User: Which surface of UPF0235 protein HXS42_05410, from unclassified Theionarchaea, does this nanobody cover?

Target sequence: MDLQAALSESDRGTLLHVRVIPGSRMYEISYDVWRKELRVKVMAHPQRGKANQDIVSFLERYFKNPVIVTGATSRSKTIRVDNSFKETTTILEGVVHE

Starting nanobody: QVQLQESGGGLVQPGGSLRLSCAASGLISEILEMSWYRQAPGKERELVATTTADGSYIQYADSVKGRFTISRDNAKNTVSLQMNSLKPEDTAVYYCNLEDLPGRRVTSYWGQGTQVTVSS

The predicted pose of the binder on its target:
Amino acid sequence: MDLQAALSESDRGTLLHVRVIPGSRMYEISYDVWRKELRVKVMAHPQRGKANQDIVSFLERYFKNPVIVTGATSRSKTIRVDNSFKETTTILEGVVHE
Amino acid sequence: QVQLQESGGGLVQPGGSLRLSCAASGLISEILEMSWYRQAPGKERELVATTTADGSYIQYADSVKGRFTISRDNAKNTVSLQMNSLKPEDTAVYYCNLEDLPGRRVTSYWGQGTQVTVSS
Repeated sequence: MDLQAALSESDRGTLLHVRVIPGSRMYEISYDVWRKELRVKVMAHPQRGKANQDIVSFLERYFKNPVIVTGATSRSKTIRVDNSFKETTTILEGVVHE
Repeated sequence: QVQLQESGGGLVQPGGSLRLSCAASGLISEILEMSWYRQAPGKERELVATTTADGSYIQYADSVKGRFTISRDNAKNTVSLQMNSLKPEDTAVYYCNLEDLPGRRVTSYWGQGTQVTVSS
């Protein structure tokens, strides 16, 4: 599982390439090998703004200062975290469900 | 390649205003953020303001909050910095920065800088 394929380095931290699955029964991060992106399940329903707040709050459990950089109105999002590329990879290895 | 062209710098008295502008041209894929940084003599370069491409997230340095406003015109790929209530400590070279995401490889571009001098 090459989790780093869902990440990009930035001058200001690490970018997570994410597809959001709103209205789920649980919070979960999994990896999509084909799309090379993280699937982030959140419990908030798919109304704009509510899912975004729920995503950020969920990611704050693991990452520093998550910010949705692109895709605020899309399920496909790029999210910056104030963690290094190596630290982000290590965190994801501990939390990603197969 | 992306080219950034800055304008609007100059000399201004304390309490005055300036508006900086930065136009991006060239092969732009997907803009992540456009930002203004500044560097005073003998100091490290610091972030002044940043905006995401769609404007949904904006951040300011504490020293400029309430005085500076960043704005973006997506149609023209232009970012502006309105600087009000200028102080001598705002004196610096101001740099425009653009992060682009061609094929999930972040590429960072910088302008040449424009001087802002706040002095009586």

Model: Mostly strands and nearby loops. The target's L15, V67 and V69 offer hydrophobic surface, with charged D11, R12 and R80 alongside. Numbering runs sequentially along each chain, not by an antibody scheme. Every structure and outcome here is computed, not measured.

User: Tell me whether the E99W+S108D variant gains or loses affinity for the target.

Model: It loses predicted affinity, so the starting nanobody remains the working design. In CDR3, E99 hydrogen-bonds to target S10, and S108 grazes target D11. The variant has no reliable pose, but tryptophan plausibly sacrifices that bond while aspartate brings another negative charge toward D11.

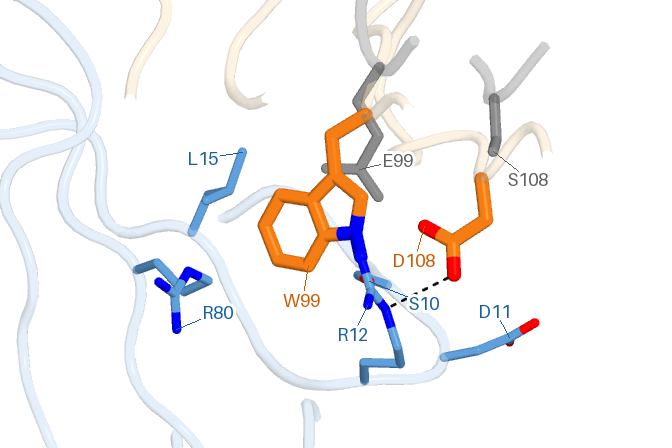
E99W+S108D near target S10, D11 and R12, with old side chains gray, new ones orange and target residues blue. Dashes in these pictures mark polar contacts in a single prediction; some don't hold up in repeat predictions, and the text doesn't count them.

User: Does R104D+S108P cost us anything in binding?

Model: Yes, much predicted binding is lost. R104 in CDR3 hydrogen-bonds to the backbone of target A5 and K36 and lies against target H17. No dependable pose emerges. Aspartate lacks arginine's reach and hydrogen-bond donors, and proline may also distort the loop.

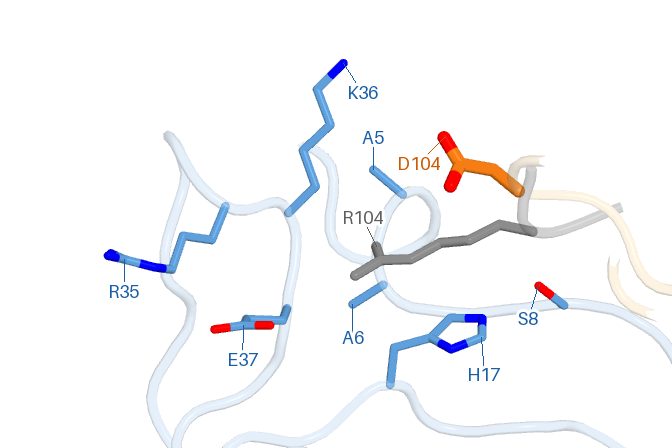
R104D laid onto the earlier design's pose, near target A5, H17 and K36.

User: What's the likely effect of L32I+E33F?

Model: Likely a gain in binding, and this becomes the working design. In CDR1, I32 keeps leucine's contact with target V69 and adds target L15. F33 gives up glutamate's salt bridges to target R12 and R80, instead resting against both arginines and V69. Binder L101 also gains contact with target L15 and T78. Nonpolar packing seems to outweigh the lost charge pairing, though neither edit is isolated.

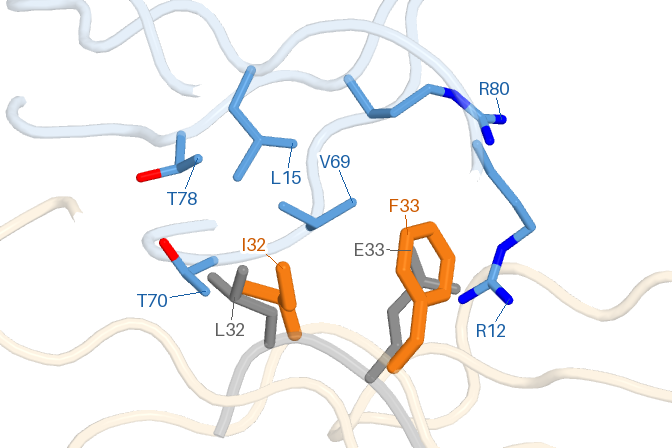
L32I+E33F beside target R12, L15, V69 and R80.

User: Does the E99D+V106H variant gain or lose affinity?

Model: It loses a great deal of predicted affinity. In the working design, E99 bonds to target S10 and forms a salt bridge with target R12, while V106 touches target L15. The variant's placement is uncertain. Aspartate may be too short, or histidine too bulky and polar beside leucine.

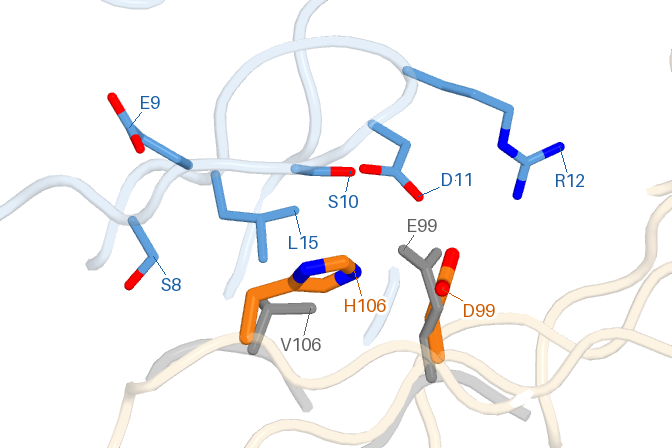
E99D+V106H near target S10, R12 and L15.

User: Does S56N+Y57N cost us anything?

Model: Yes, predicted binding drops. In CDR2, position 56 loses its faint touch on target I68. N57 still meets target V67, but a small polar amide probably covers valine less well than tyrosine's ring.

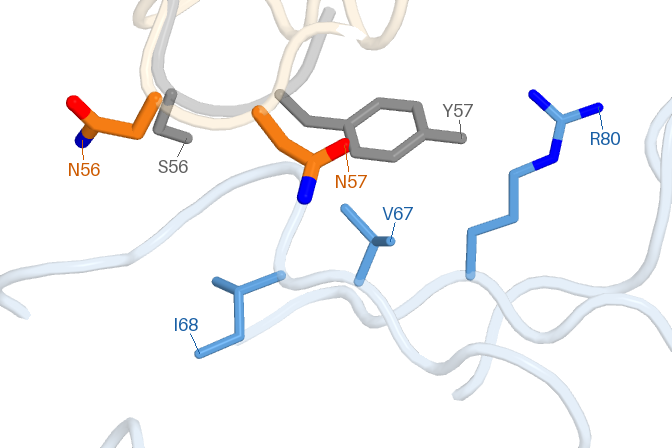
S56N+Y57N beside target V67 and I68.

User: What's the likely effect of E30G+T50W?

Model: Likely a large gain, making this the working design. T50 in CDR2 hardly reaches target R12, whereas W50 lies against both R12 and R80. A broad aromatic ring suits arginine's flat, charged end and its hydrocarbon stem. Binder F33 also picks up target L15.

Some contacts go: G30 in CDR1 drops glutamate's contact with target T70, binder T52 leaves target V69, binder L101 leaves target T78, and binder R104 loses a salt bridge with target E37. Tryptophan is the apparent source of the gain, but glycine may contribute.

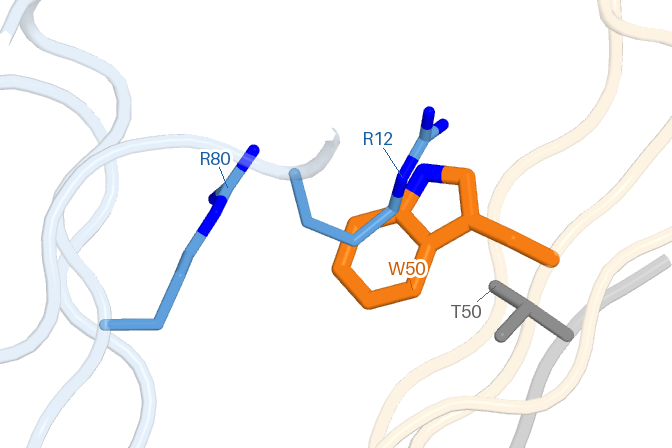
T50W beside target R12 and R80.

User: Tell me whether Y57R+L101E gains or loses affinity.

Model: Predicted affinity falls sharply, with no trustworthy pose. Y57 covers target V67, and L101 in CDR3 meets target L15. Both edits put charge against hydrophobic surface, which probably means shedding water without finding a partner.

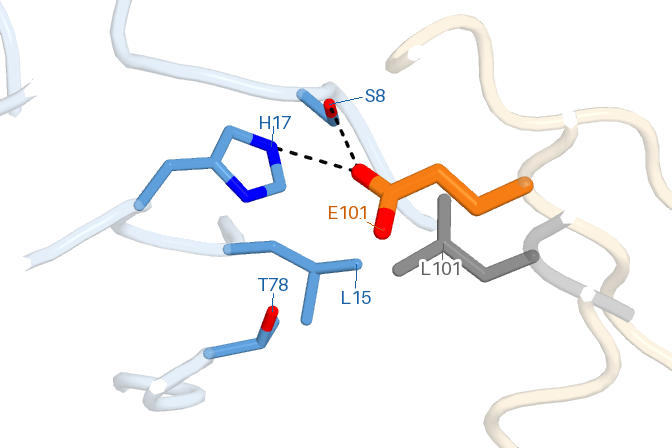
L101E near target L15, H17 and T78.

User: Does I32L+F33E cost us anything?

Model: Yes, a lot of predicted binding. Restoring the original residues brings back E33's salt bridges to target R12 and R80, while L32 meets target L15 instead of V69. Binder W50 gains target V67 and binder T52 regains target V69. However, positions 33 and 101 lose target L15, binder L47 loses target R12, and binder E99 loses a backbone bond to target D11. Again the isoleucine and phenylalanine pair fares better, even against salt bridges.

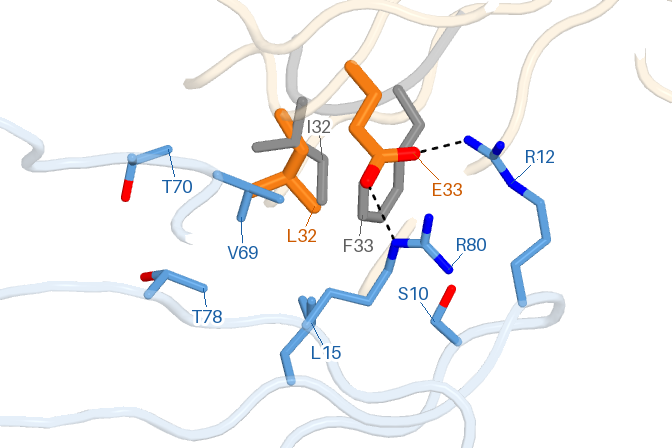
I32L+F33E near target R12, L15, V69 and R80.

User: What's the likely effect of I32E+S108N?

Model: Likely a large loss, and the pose is unresolved. Glutamate replaces I32's hydrophobic contact with target V69 with a charge. That looks more disruptive than changing S108, which only brushes target D11, but the effects aren't separated.

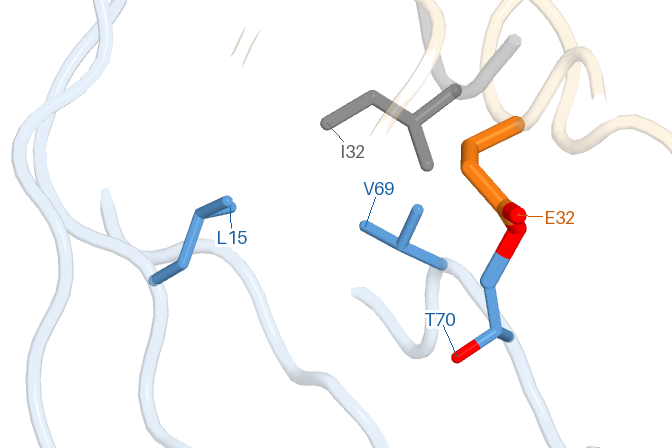
I32E near target L15, V69 and T70.

User: Does T52D+S56T gain or lose affinity?

Model: It loses heavily in the prediction. These CDR2 residues only skim target V67 and I68, and the variant has no credible pose, so contacts explain little. Aspartate's charge may be unwelcome beside valine.

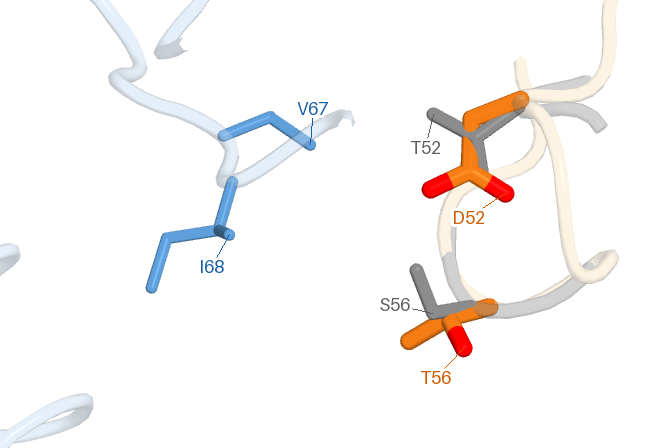
T52D+S56T laid onto the earlier design's pose, near target V67 and I68.

User: Does Y57S+S108D cost us anything?

Model: Yes, predicted binding falls steeply, and the binder can't be placed with confidence. Serine removes the ring covering target V67, while aspartate puts like charge near target D11. Either could be responsible.

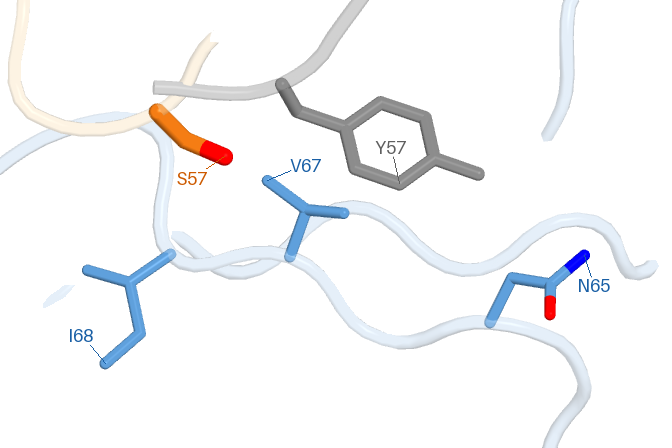
Y57S near target N65, V67 and I68.

User: What's the likely effect of I32V+Y57W?

Model: Likely a loss. V32 still touches target V69 and W57 still touches target V67, but binder L101 loses target L15. The chemistry is similar, so a smaller side chain at 32 or a larger ring at 57 may be disturbing the fit.

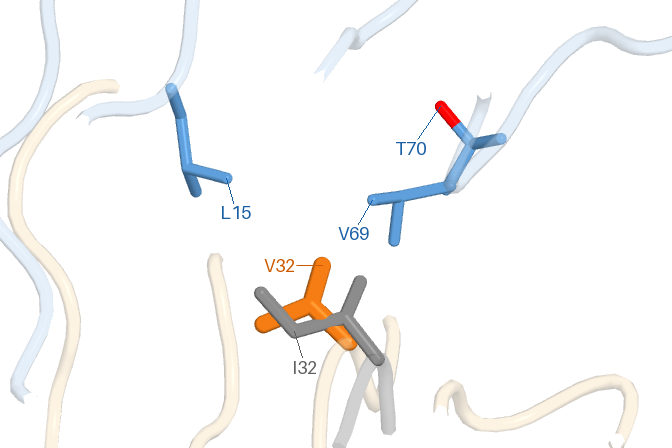
I32V near target L15, V69 and T70.

User: Tell me whether S56T+V106I gains or loses affinity.

Model: It loses predicted affinity. T56 makes no lasting target contact. V106 now only grazes target S8, E9, S10 and L15, and I106 sits more firmly against S10 and L15, so the contacts don't explain the loss. Since a pose survives with S56T here, T52D becomes the stronger suspect in their shared round.

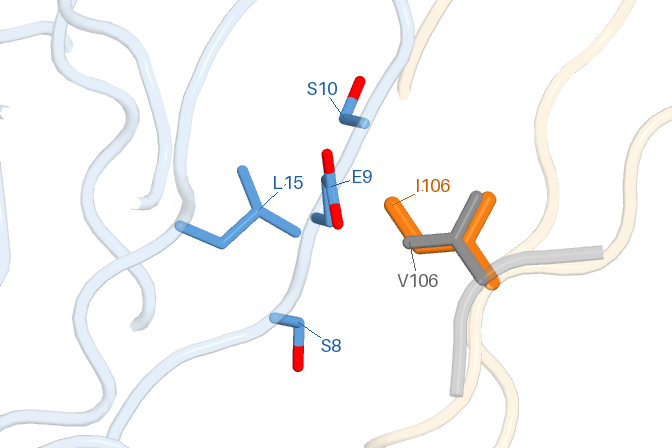
V106I beside target S8, E9, S10 and L15.

User: Does F33Y+R104Y cost us anything?

Model: Yes, the predicted cost is large, with no settled pose. F33 nestles among target R12, L15, V69 and R80, where an added hydroxyl may not fit. Tyrosine at 104 is also unlikely to reproduce arginine's bonds to the backbone of target A5 and K36.

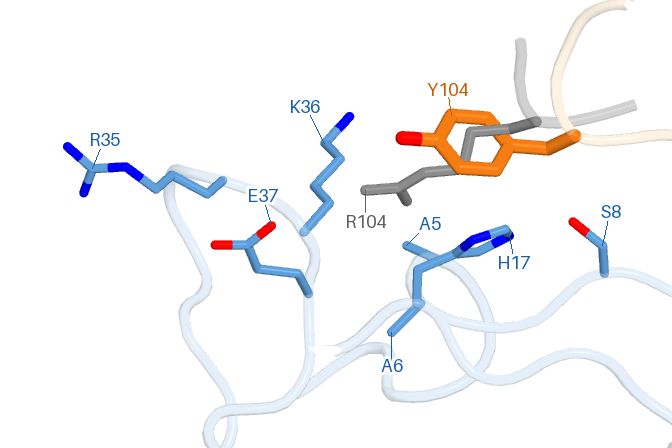
R104Y near target A5, H17 and K36.

User: What's the likely effect of L101W+V106Y?

Model: Likely a large loss. L101 rests against target L15, and V106 lightly touches it too. The variant's pose is unreliable, but two bulky rings could overcrowd this part of the interface.

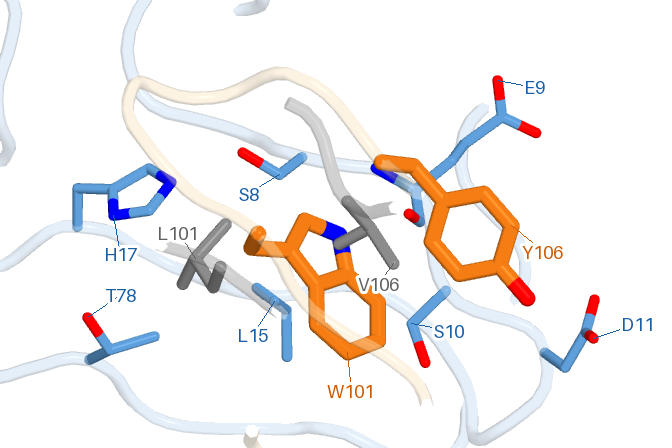
L101W+V106Y laid onto the earlier design's pose, near target S10, L15 and H17.

User: Does L101N+R104Y gain or lose affinity?

Model: It loses much predicted affinity and finds no convincing pose. Asparagine makes the partner of target L15 polar, and tyrosine removes arginine's hydrogen-bonding tip. CDR3 may be losing two footholds at once.

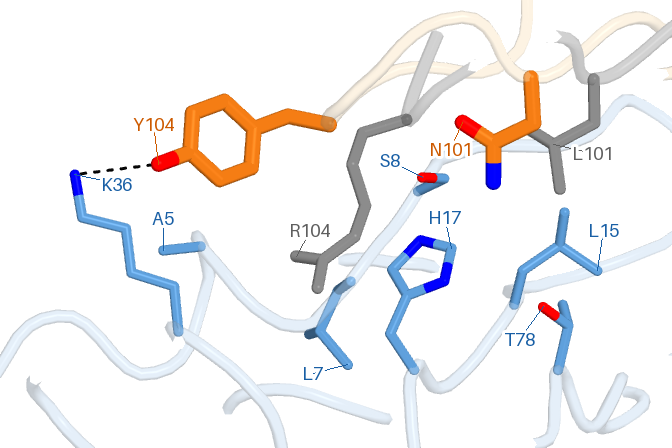
L101N+R104Y near target A5, L15, H17 and K36.

User: Does I32P+R104E cost us anything?

Model: Yes, predicted binding suffers badly, and the pose is uncertain. Proline may bend CDR1 away from target V69. Glutamate cannot donate arginine's hydrogen bonds, and it brings negative charge near target E37.

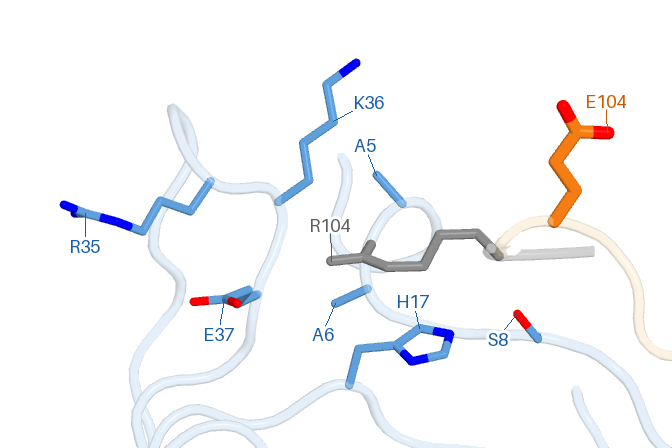
R104E near target A5, K36 and E37.

User: What's the likely effect of S35Q+R104L?

Model: Likely a large loss. In CDR1, Q35 turns serine's faint touch on target R12 into packing and a hydrogen bond. L104 keeps the contact with target H17 and its own backbone bond to target S8, but loses the bonds to target A5 and K36. That suggests arginine's tip matters, although glutamine could also be crowding R12.

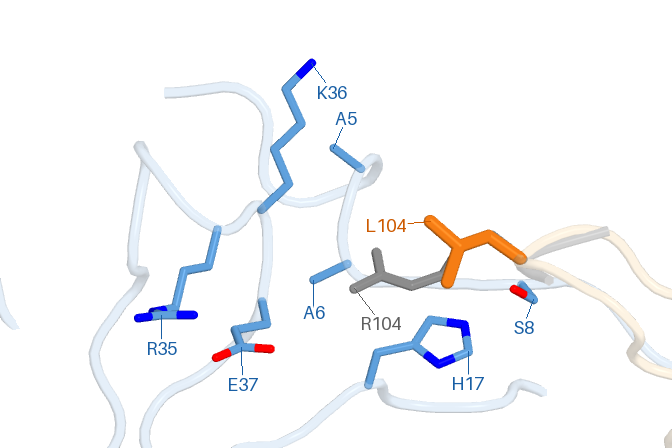
R104L near target A5, S8, H17 and K36.

User: Tell me whether I32R+R104Y gains or loses affinity.

Model: Predicted affinity drops greatly, with no dependable pose. Arginine at 32 sets a long, charged side chain by hydrophobic target V69, and tyrosine again replaces the arginine that bonds to the target's backbone. Both probably hurt.

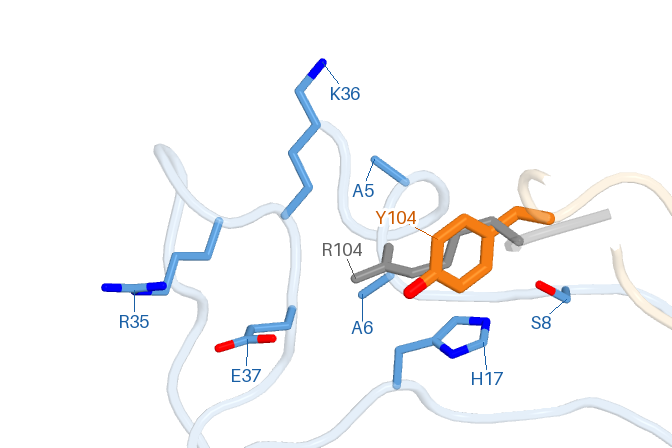
R104Y laid onto the earlier design's pose, near target A5, H17 and K36.

User: Which design comes out best overall?

Model: The one carrying E30G+L32I+E33F+T50W. Its predicted binding is far better than the starting nanobody's, and its interface is modelled with confidence.

Final nanobody: QVQLQESGGGLVQPGGSLRLSCAASGLISGIIFMSWYRQAPGKERELVAWTTADGSYIQYADSVKGRFTISRDNAKNTVSLQMNSLKPEDTAVYYCNLEDLPGRRVTSYWGQGTQVTVSS

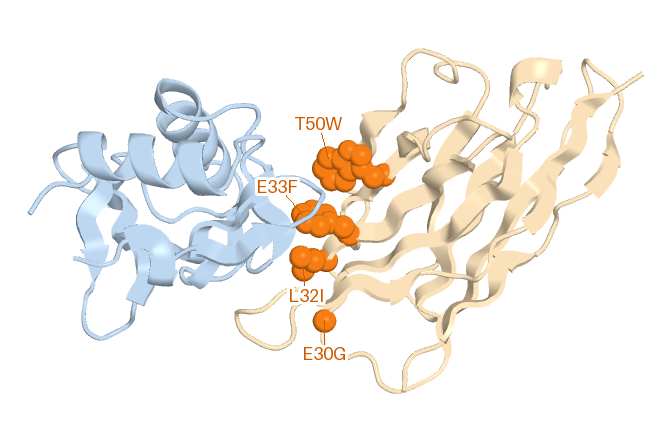
The whole final complex, with the target pale blue, the binder pale orange and side chains that differ from the start as orange spheres.

User: What does this target want from a binder?

Model: The predictions favor aromatic rings against the target's R12 and R80, supplied by binder F33 and W50. In the framework, L47 also touches R12 and Y37 hydrogen-bonds to it. The target's hydrophobic strands favor closely fitted partners: I32 and F33 at V69, F33 and L101 at L15, and Y57 at V67.

In CDR3, the predictions favor long polar side chains. E99 bonds to target S10 and the backbone of target D11, despite the nearby like charge. R104 reaches the backbone of target A5 and K36, lies against target H17 and bonds through its own backbone to target S8. Every variant replacing it fares far worse.

They argue against charge at binder positions 32, 52, 57 and 101, small polar residues at 57 and 101, extra bulk at 101 and 106, and trading the ring at 33 for salt bridges. Because every round changes two residues, these preferences are firmer for the pairs than for any single edit.